The binder covered a surface of the Staphylococcaceae flavoprotein NrdI where loops, strands and a C-terminal helix meet, mixing nonpolar side chains with polar and charged ones. NrdI helps assemble the metal cofactor of class Ib ribonucleotide reductase. All structures and binding outcomes here were computed from models of the complex, not measured.

Target sequence: MNTGGIIEDVKSSNTKVKDNLSLVYYSRTGKTERFIEKVTEVFDIPTSSINEYQSGKYILITPTYNFGEVPVEINEFLVNHNENMVAVMSAGNKNWGQNFAKSGETLSKKYNVDLIGKIEMMGTQSDIEKLVNYIKQME

Starting nanobody: EVQLQASGGGLVQAGGSLRLSCAASRSVSDFLRSGWYRQAPGKQRELVASILKLGYTYYPDSVKGRFAISRDNAENTVYLQMNSLKPEDTAVYYCNTEEGLSETFWGQGTQVTVSS

This is the structural model for those sequences.
């Protein structure tokens, strides 16, 4: 026994939760949310919107608005949460040419994080694979 | 755990060059981020270079164009090439790394002294 119940509980409470990775996203029109859904159909990872985020390391999935701009909501979120952002992936429309998914470039440079890729609209299988491979290669 | 060994500091004349090395006990290709920081007496530690898992690099304006970070996966080493050194670059230089999602590891410092 028997001190084991008490002592073992104390030791088990030392497990680090901060090592978990999540996807954090913002979606105004639902396209970015659709990409998140596609990822979770094939890869088991926690997800939350910027409004639901609590803590922990995360990869940011963000749309691009207004000729390549980072959404205001994302900029506001990152004022207090950028230290836990490990990488970014950004969505856009290729019809915007050089402004295609530019928000990810802006954030990657500003916060010194990897840009995993640029997602066209709701994302392709190739976009999903880039994200999944990046996560798997961390270990 | 990751063990980091920083070396390559020394005394150098202004305008000279030094190359710092940060040898790691684990593969540097797996690090989310590796960086070099410096701290002069009475000042806060400041980032002078970083390199990310996908190879993106960052430098503050004070060293941009003079310093270059790189890594050698075969040697498990991250380098800082420092050129056109100025007396203002005098500091203890530290390397660090973020391994996966666990935590940040720091090497011991190496002194760089730039004389005029």

Numbering runs sequentially along each chain, not by an antibody scheme. At the start, the binder's CDR2 lay along the target loop from Asn112 to Leu115 and reached the helix at Tyr134 and Gln137. CDR1 met target Val86 and Asn112, and CDR3 met target Leu21, Lys57, Val86 and Met138. Each step edited the baseline, meaning the best design so far, and was compared with it.

## Step 1: L54F

L54F in CDR2 gave a far poorer predicted binder and was discarded. Leu54 had rested against target Asp114 and Tyr134, with its backbone hydrogen-bonded to Asp114. The variant could not be placed reliably on the target. The larger, rigid ring may not have fitted without disturbing that backbone bond.

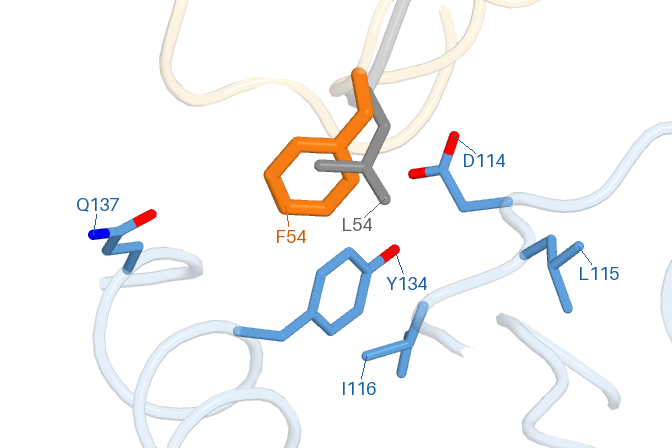
L54F laid onto the earlier pose, with the old side chain gray, the new one orange, and target residues, including Asp114 and Tyr134, blue. In every panel, a dashed line is a polar contact in that particular model; the text follows the consensus of the predictions, so the two can differ.

## Step 2: D30T and L101F

With D30T in CDR1 and L101F in CDR3, predicted affinity increased, and both entered the baseline. Phe101 kept leucine's contacts with target Leu21, Val86 and Met138, trading Lys57 for Val17. Binder position 30 stayed at the fringe. Binder Leu32 gained target Met138, while binder Lys53 and Tyr56 lost hydrogen bonds to the target backbone. An aromatic ring plausibly filled this nonpolar patch better, although neither edit was tested alone.

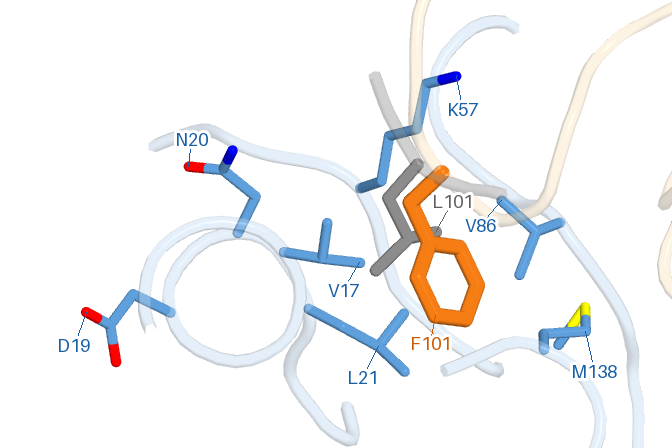
L101F among target Val17, Leu21, Lys57, Val86 and Met138.

## Step 3: L52T

L52T in CDR2 came out ahead in the prediction and was kept. Leu52 had lain against target Asn112, Val113 and Asp114. Threonine retained Val113 and hydrogen-bonded to Asp114. The pose shifted: binder Arg33 and Tyr56 bonded to the backbones of target Tyr111 and Leu115, respectively, and binder Ser50 lost its bond to Asn112. Offering both a methyl and a hydroxyl, threonine probably suited this partly polar loop.

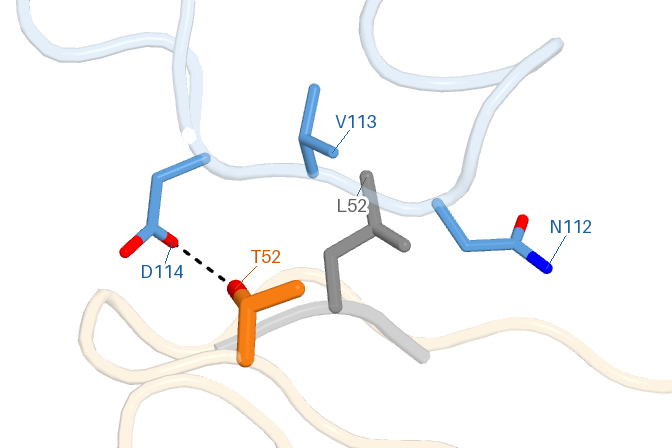
L52T beside target Asn112, Val113 and Asp114.

## Step 4: Y56S and S102D

The pair Y56S and S102D was predicted to bind far worse and was dropped. In CDR2, Tyr56 had covered target Asp114 and Leu115 and bonded to the Leu115 backbone; in CDR3, Ser102 had only grazed target Lys57. No dependable complex emerged. Losing the ring was a plausible cause, but the new charge could also have contributed.

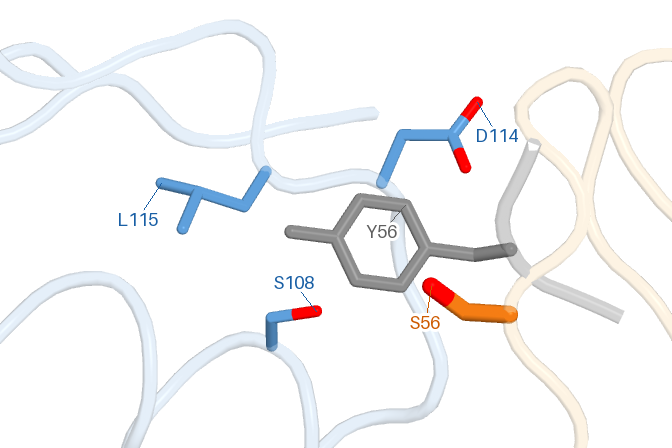
Y56S near target Ser108, Asp114 and Leu115.

## Step 5: Y56Q, Y58H and E103Y

Together, Y56Q, Y58H and E103Y underperformed heavily in silico, so the baseline stood. In a shifted pose, Gln56 left target Asp114 and Leu115 to hydrogen-bond with Asn112, which His58 touched as Tyr58 had. CDR3's Tyr103 newly reached target Lys16 and Lys18, and binder Glu98 formed a salt bridge with target Lys57. These additions apparently could not offset the altered CDR2 contacts.

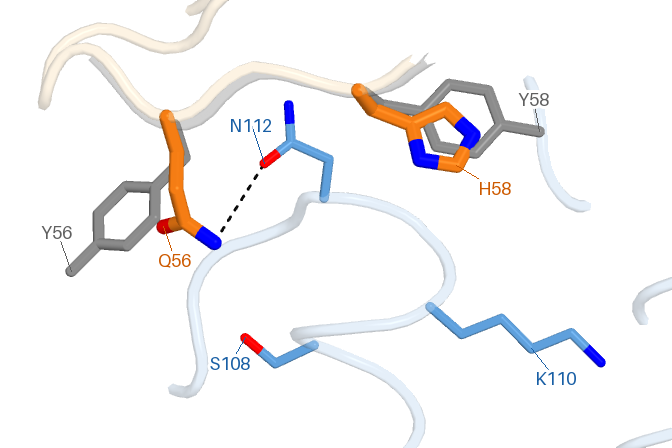
Y56Q and Y58H near target Ser108, Lys110 and Asn112, with the old binder laid onto the new pose.

## Step 6: L32S

Predicted affinity decreased with L32S in CDR1, and leucine stayed. Leu32 had nestled against target Val86 and Met138, whereas serine merely brushed Asp114 and Met138. Binder Tyr56 also lost its hydrogen bond. A small polar side chain probably left this hydrophobic surface poorly covered.

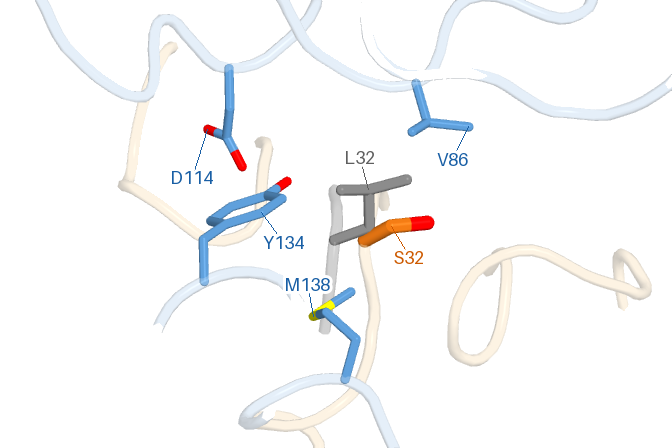
L32S with target Val86, Asp114, Tyr134 and Met138.

## Step 7: E103D

E103D left predicted affinity essentially unchanged and was not adopted. Neither acid at this CDR3 position held a lasting contact with the target, so shortening it presumably mattered little. The bond from binder Tyr56 to target Leu115 disappeared without evident cost.

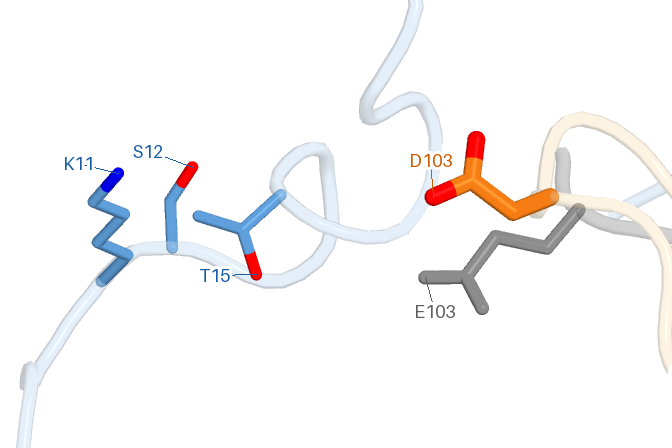
E103D with target Lys11, Ser12 and Thr15.

## Step 8: F101L and T104N

Combining F101L with T104N in CDR3 made a poorer predicted binder, and neither was retained. Phe101 had contacted target Leu21, Val86, Tyr134 and Met138; leucine reached only Leu21 and Lys57. Binder Lys53 also lost target Met138. Position 104 had no stable contact in either form, making the missing ring the likelier explanation.

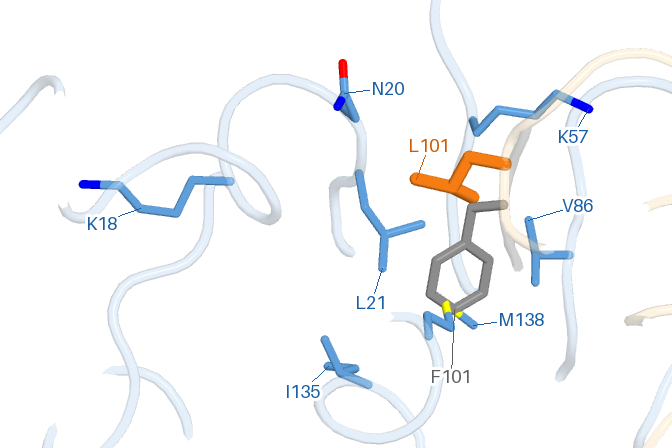
F101L among target Leu21, Lys57, Val86 and Met138.

## Step 9: S50P

S50P in CDR2 came out behind in the prediction and was set aside. Proline sat more fully against target Asn112 than serine had, so the contacts did not explain the decline. Proline restricts the backbone and lacks an amide hydrogen, which may have strained the binder.

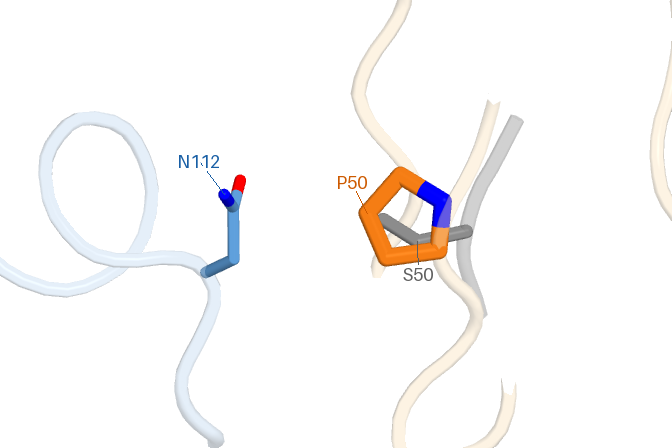
S50P beside target Asn112.

## Step 10: K53Y

K53Y in CDR2 was predicted to bind better and joined the baseline. Like lysine, tyrosine lay against target Tyr134, Gln137 and Met138. Its broad ring may have covered that helix face more snugly than a flexible chain. The gain came although binder Arg33 and Tyr56 lost their bonds to the backbones of target Tyr111 and Leu115.

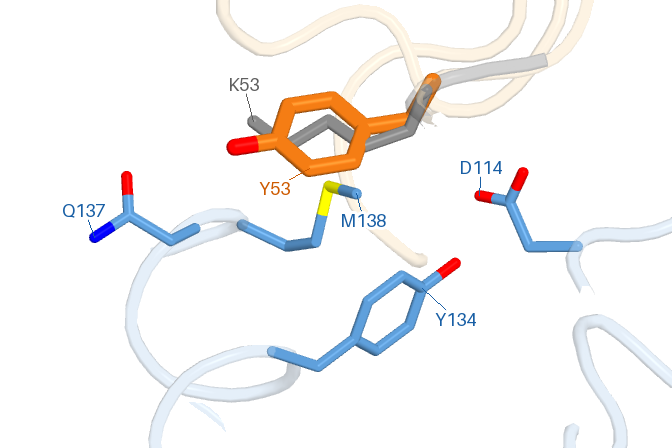
K53Y with target Tyr134, Gln137 and Met138.

## Step 11: Y58T and G100Y

After Y58T and G100Y, predicted affinity decreased sharply, and both were discarded. Tyr58 in CDR2 had leaned on target Asn112, and Gly100 in CDR3 had skimmed target Met138. The variant's placement was too uncertain to interpret. Threonine may have lost useful packing, or tyrosine may have crowded a loop that needed glycine's flexibility.

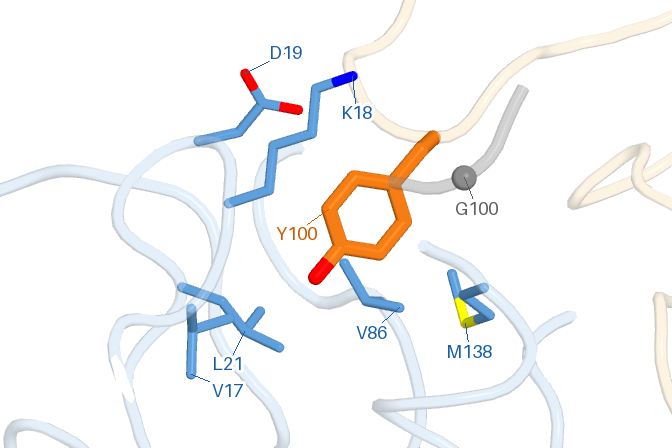
G100Y near target Val17, Leu21, Val86 and Met138.

## Step 12: T52L, Y53K and F101L

The reversions T52L, Y53K and F101L produced a much poorer predicted binder, leaving the baseline intact. Leu52 lacked threonine's bond to target Asp114. Leu101 kept target Leu21 and Met138 and added Asn20, but lost Val17, Val86, Tyr134 and Ile135. Binder Ser50, Lys53 and Tyr56 regained hydrogen bonds, which apparently did not compensate, while Ser102 lost one.

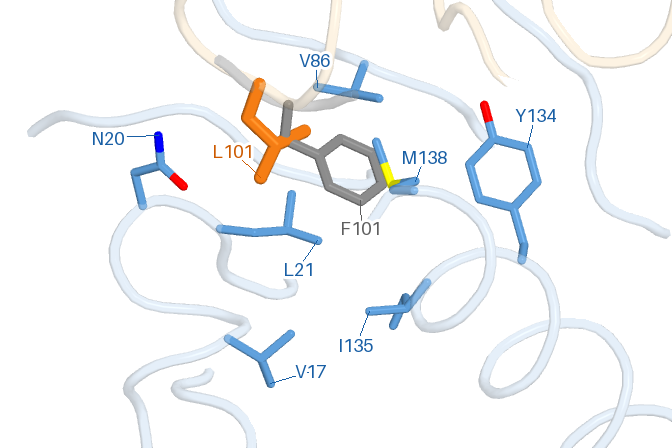
F101L among target Val17, Leu21, Val86, Tyr134, Ile135 and Met138.

## Step 13: T30L and S102A

T30L with S102A came out far behind in the prediction and was dropped. Leu30, like threonine, only grazed target Gln137 and Met138, and Ala102 preserved serine's backbone hydrogen bond to target Lys57. The contacts offered no explanation for so large a loss.

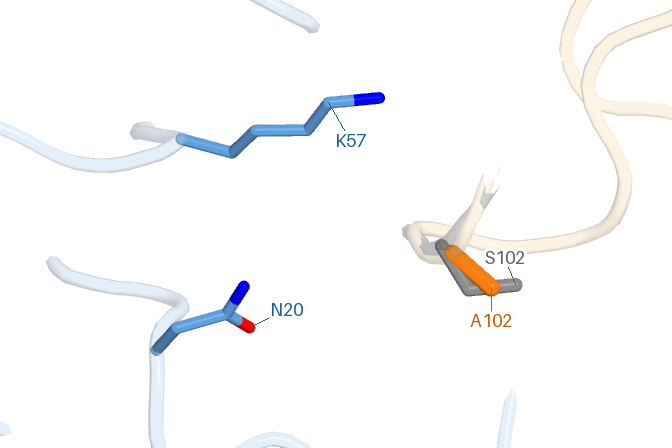
S102A beside target Asn20 and Lys57.

## Step 14: Y53D

Y53D underperformed by a wide margin in silico and was not kept. Tyrosine had covered target Tyr134, Gln137 and Met138, whereas the aspartate variant found no convincing position. Aspartate was probably too short to span the helix face, and nearby target Asp114 may have repelled its charge.

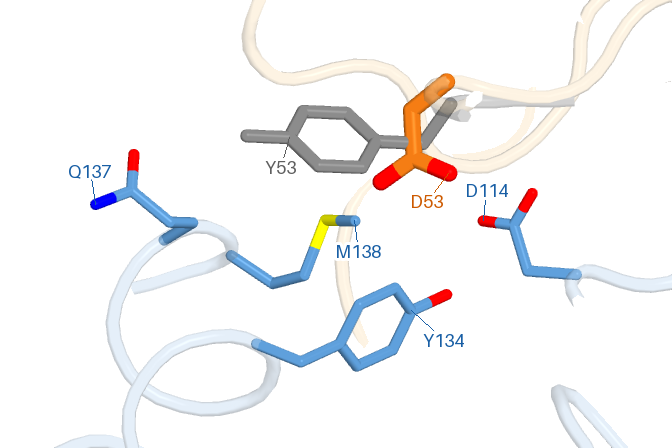
Y53D laid onto the earlier pose, with target Asp114, Tyr134, Gln137 and Met138.

## Step 15: S29R, Y53K and S102F

The design carrying S29R, Y53K and S102F outperformed the baseline in silico and replaced it. Where Ser102 had made a backbone bond to target Lys57, Phe102 spread across Asp19, Asn20, Leu21 and Lys57. Lys53 kept tyrosine's helix partners, and CDR1's position 29 still lacked a steady contact. The pose shifted, bringing binder Arg33 against target Asn112. Broader CDR3 packing was a plausible source of the gain, but no variant isolated it.

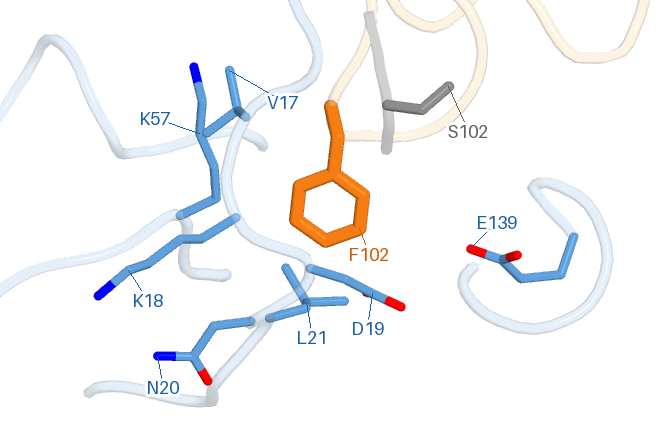
S102F near target Asp19, Asn20, Leu21 and Lys57, with the old binder laid onto the new pose.

## What the target wants

The step 15 design was the best overall and a far better predicted binder than the start, with a confidently modelled interface. It carried S29R, D30T, L52T, L101F and S102F.

Final nanobody: EVQLQASGGGLVQAGGSLRLSCAASRSVRTFLRSGWYRQAPGKQRELVASITKLGYTYYPDSVKGRFAISRDNAENTVYLQMNSLKPEDTAVYYCNTEEGFFETFWGQGTQVTVSS

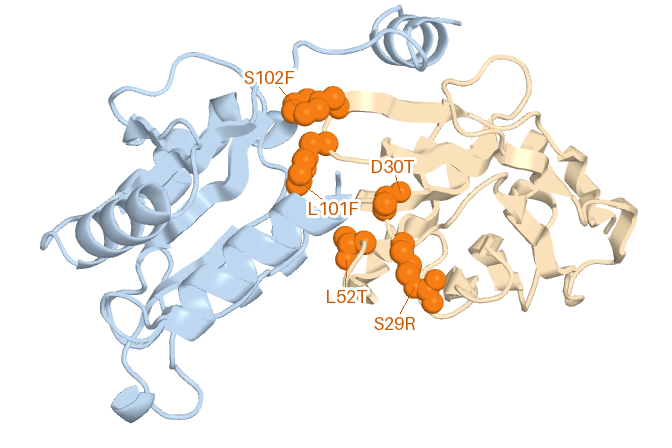
The whole final complex, with the target pale blue, the binder pale orange and side chains that differ from the start as orange spheres.

The predictions favored hydrophobic cover for the target patch around Leu21, Val86 and Met138: leucine at binder position 32 and, judging from combined edits, phenylalanine at 101 and 102. Along the target loop from Asn112 to Leu115, they favored a small hydrogen-bonding threonine at binder position 52, leucine at 54, and probably tyrosines at 56 and 58. Against the target helix, binder position 53 suited a long or aromatic side chain, with tyrosine ahead of lysine when compared alone.

The predictions argued against phenylalanine at binder position 54, aspartate at 53, serine at 32 and proline at 50. Several hydrogen bonds to the target backbone came and went without tracking the outcome, so the modelled preference was for well-fitted nonpolar packing beside hydrogen bonds to target Asp114.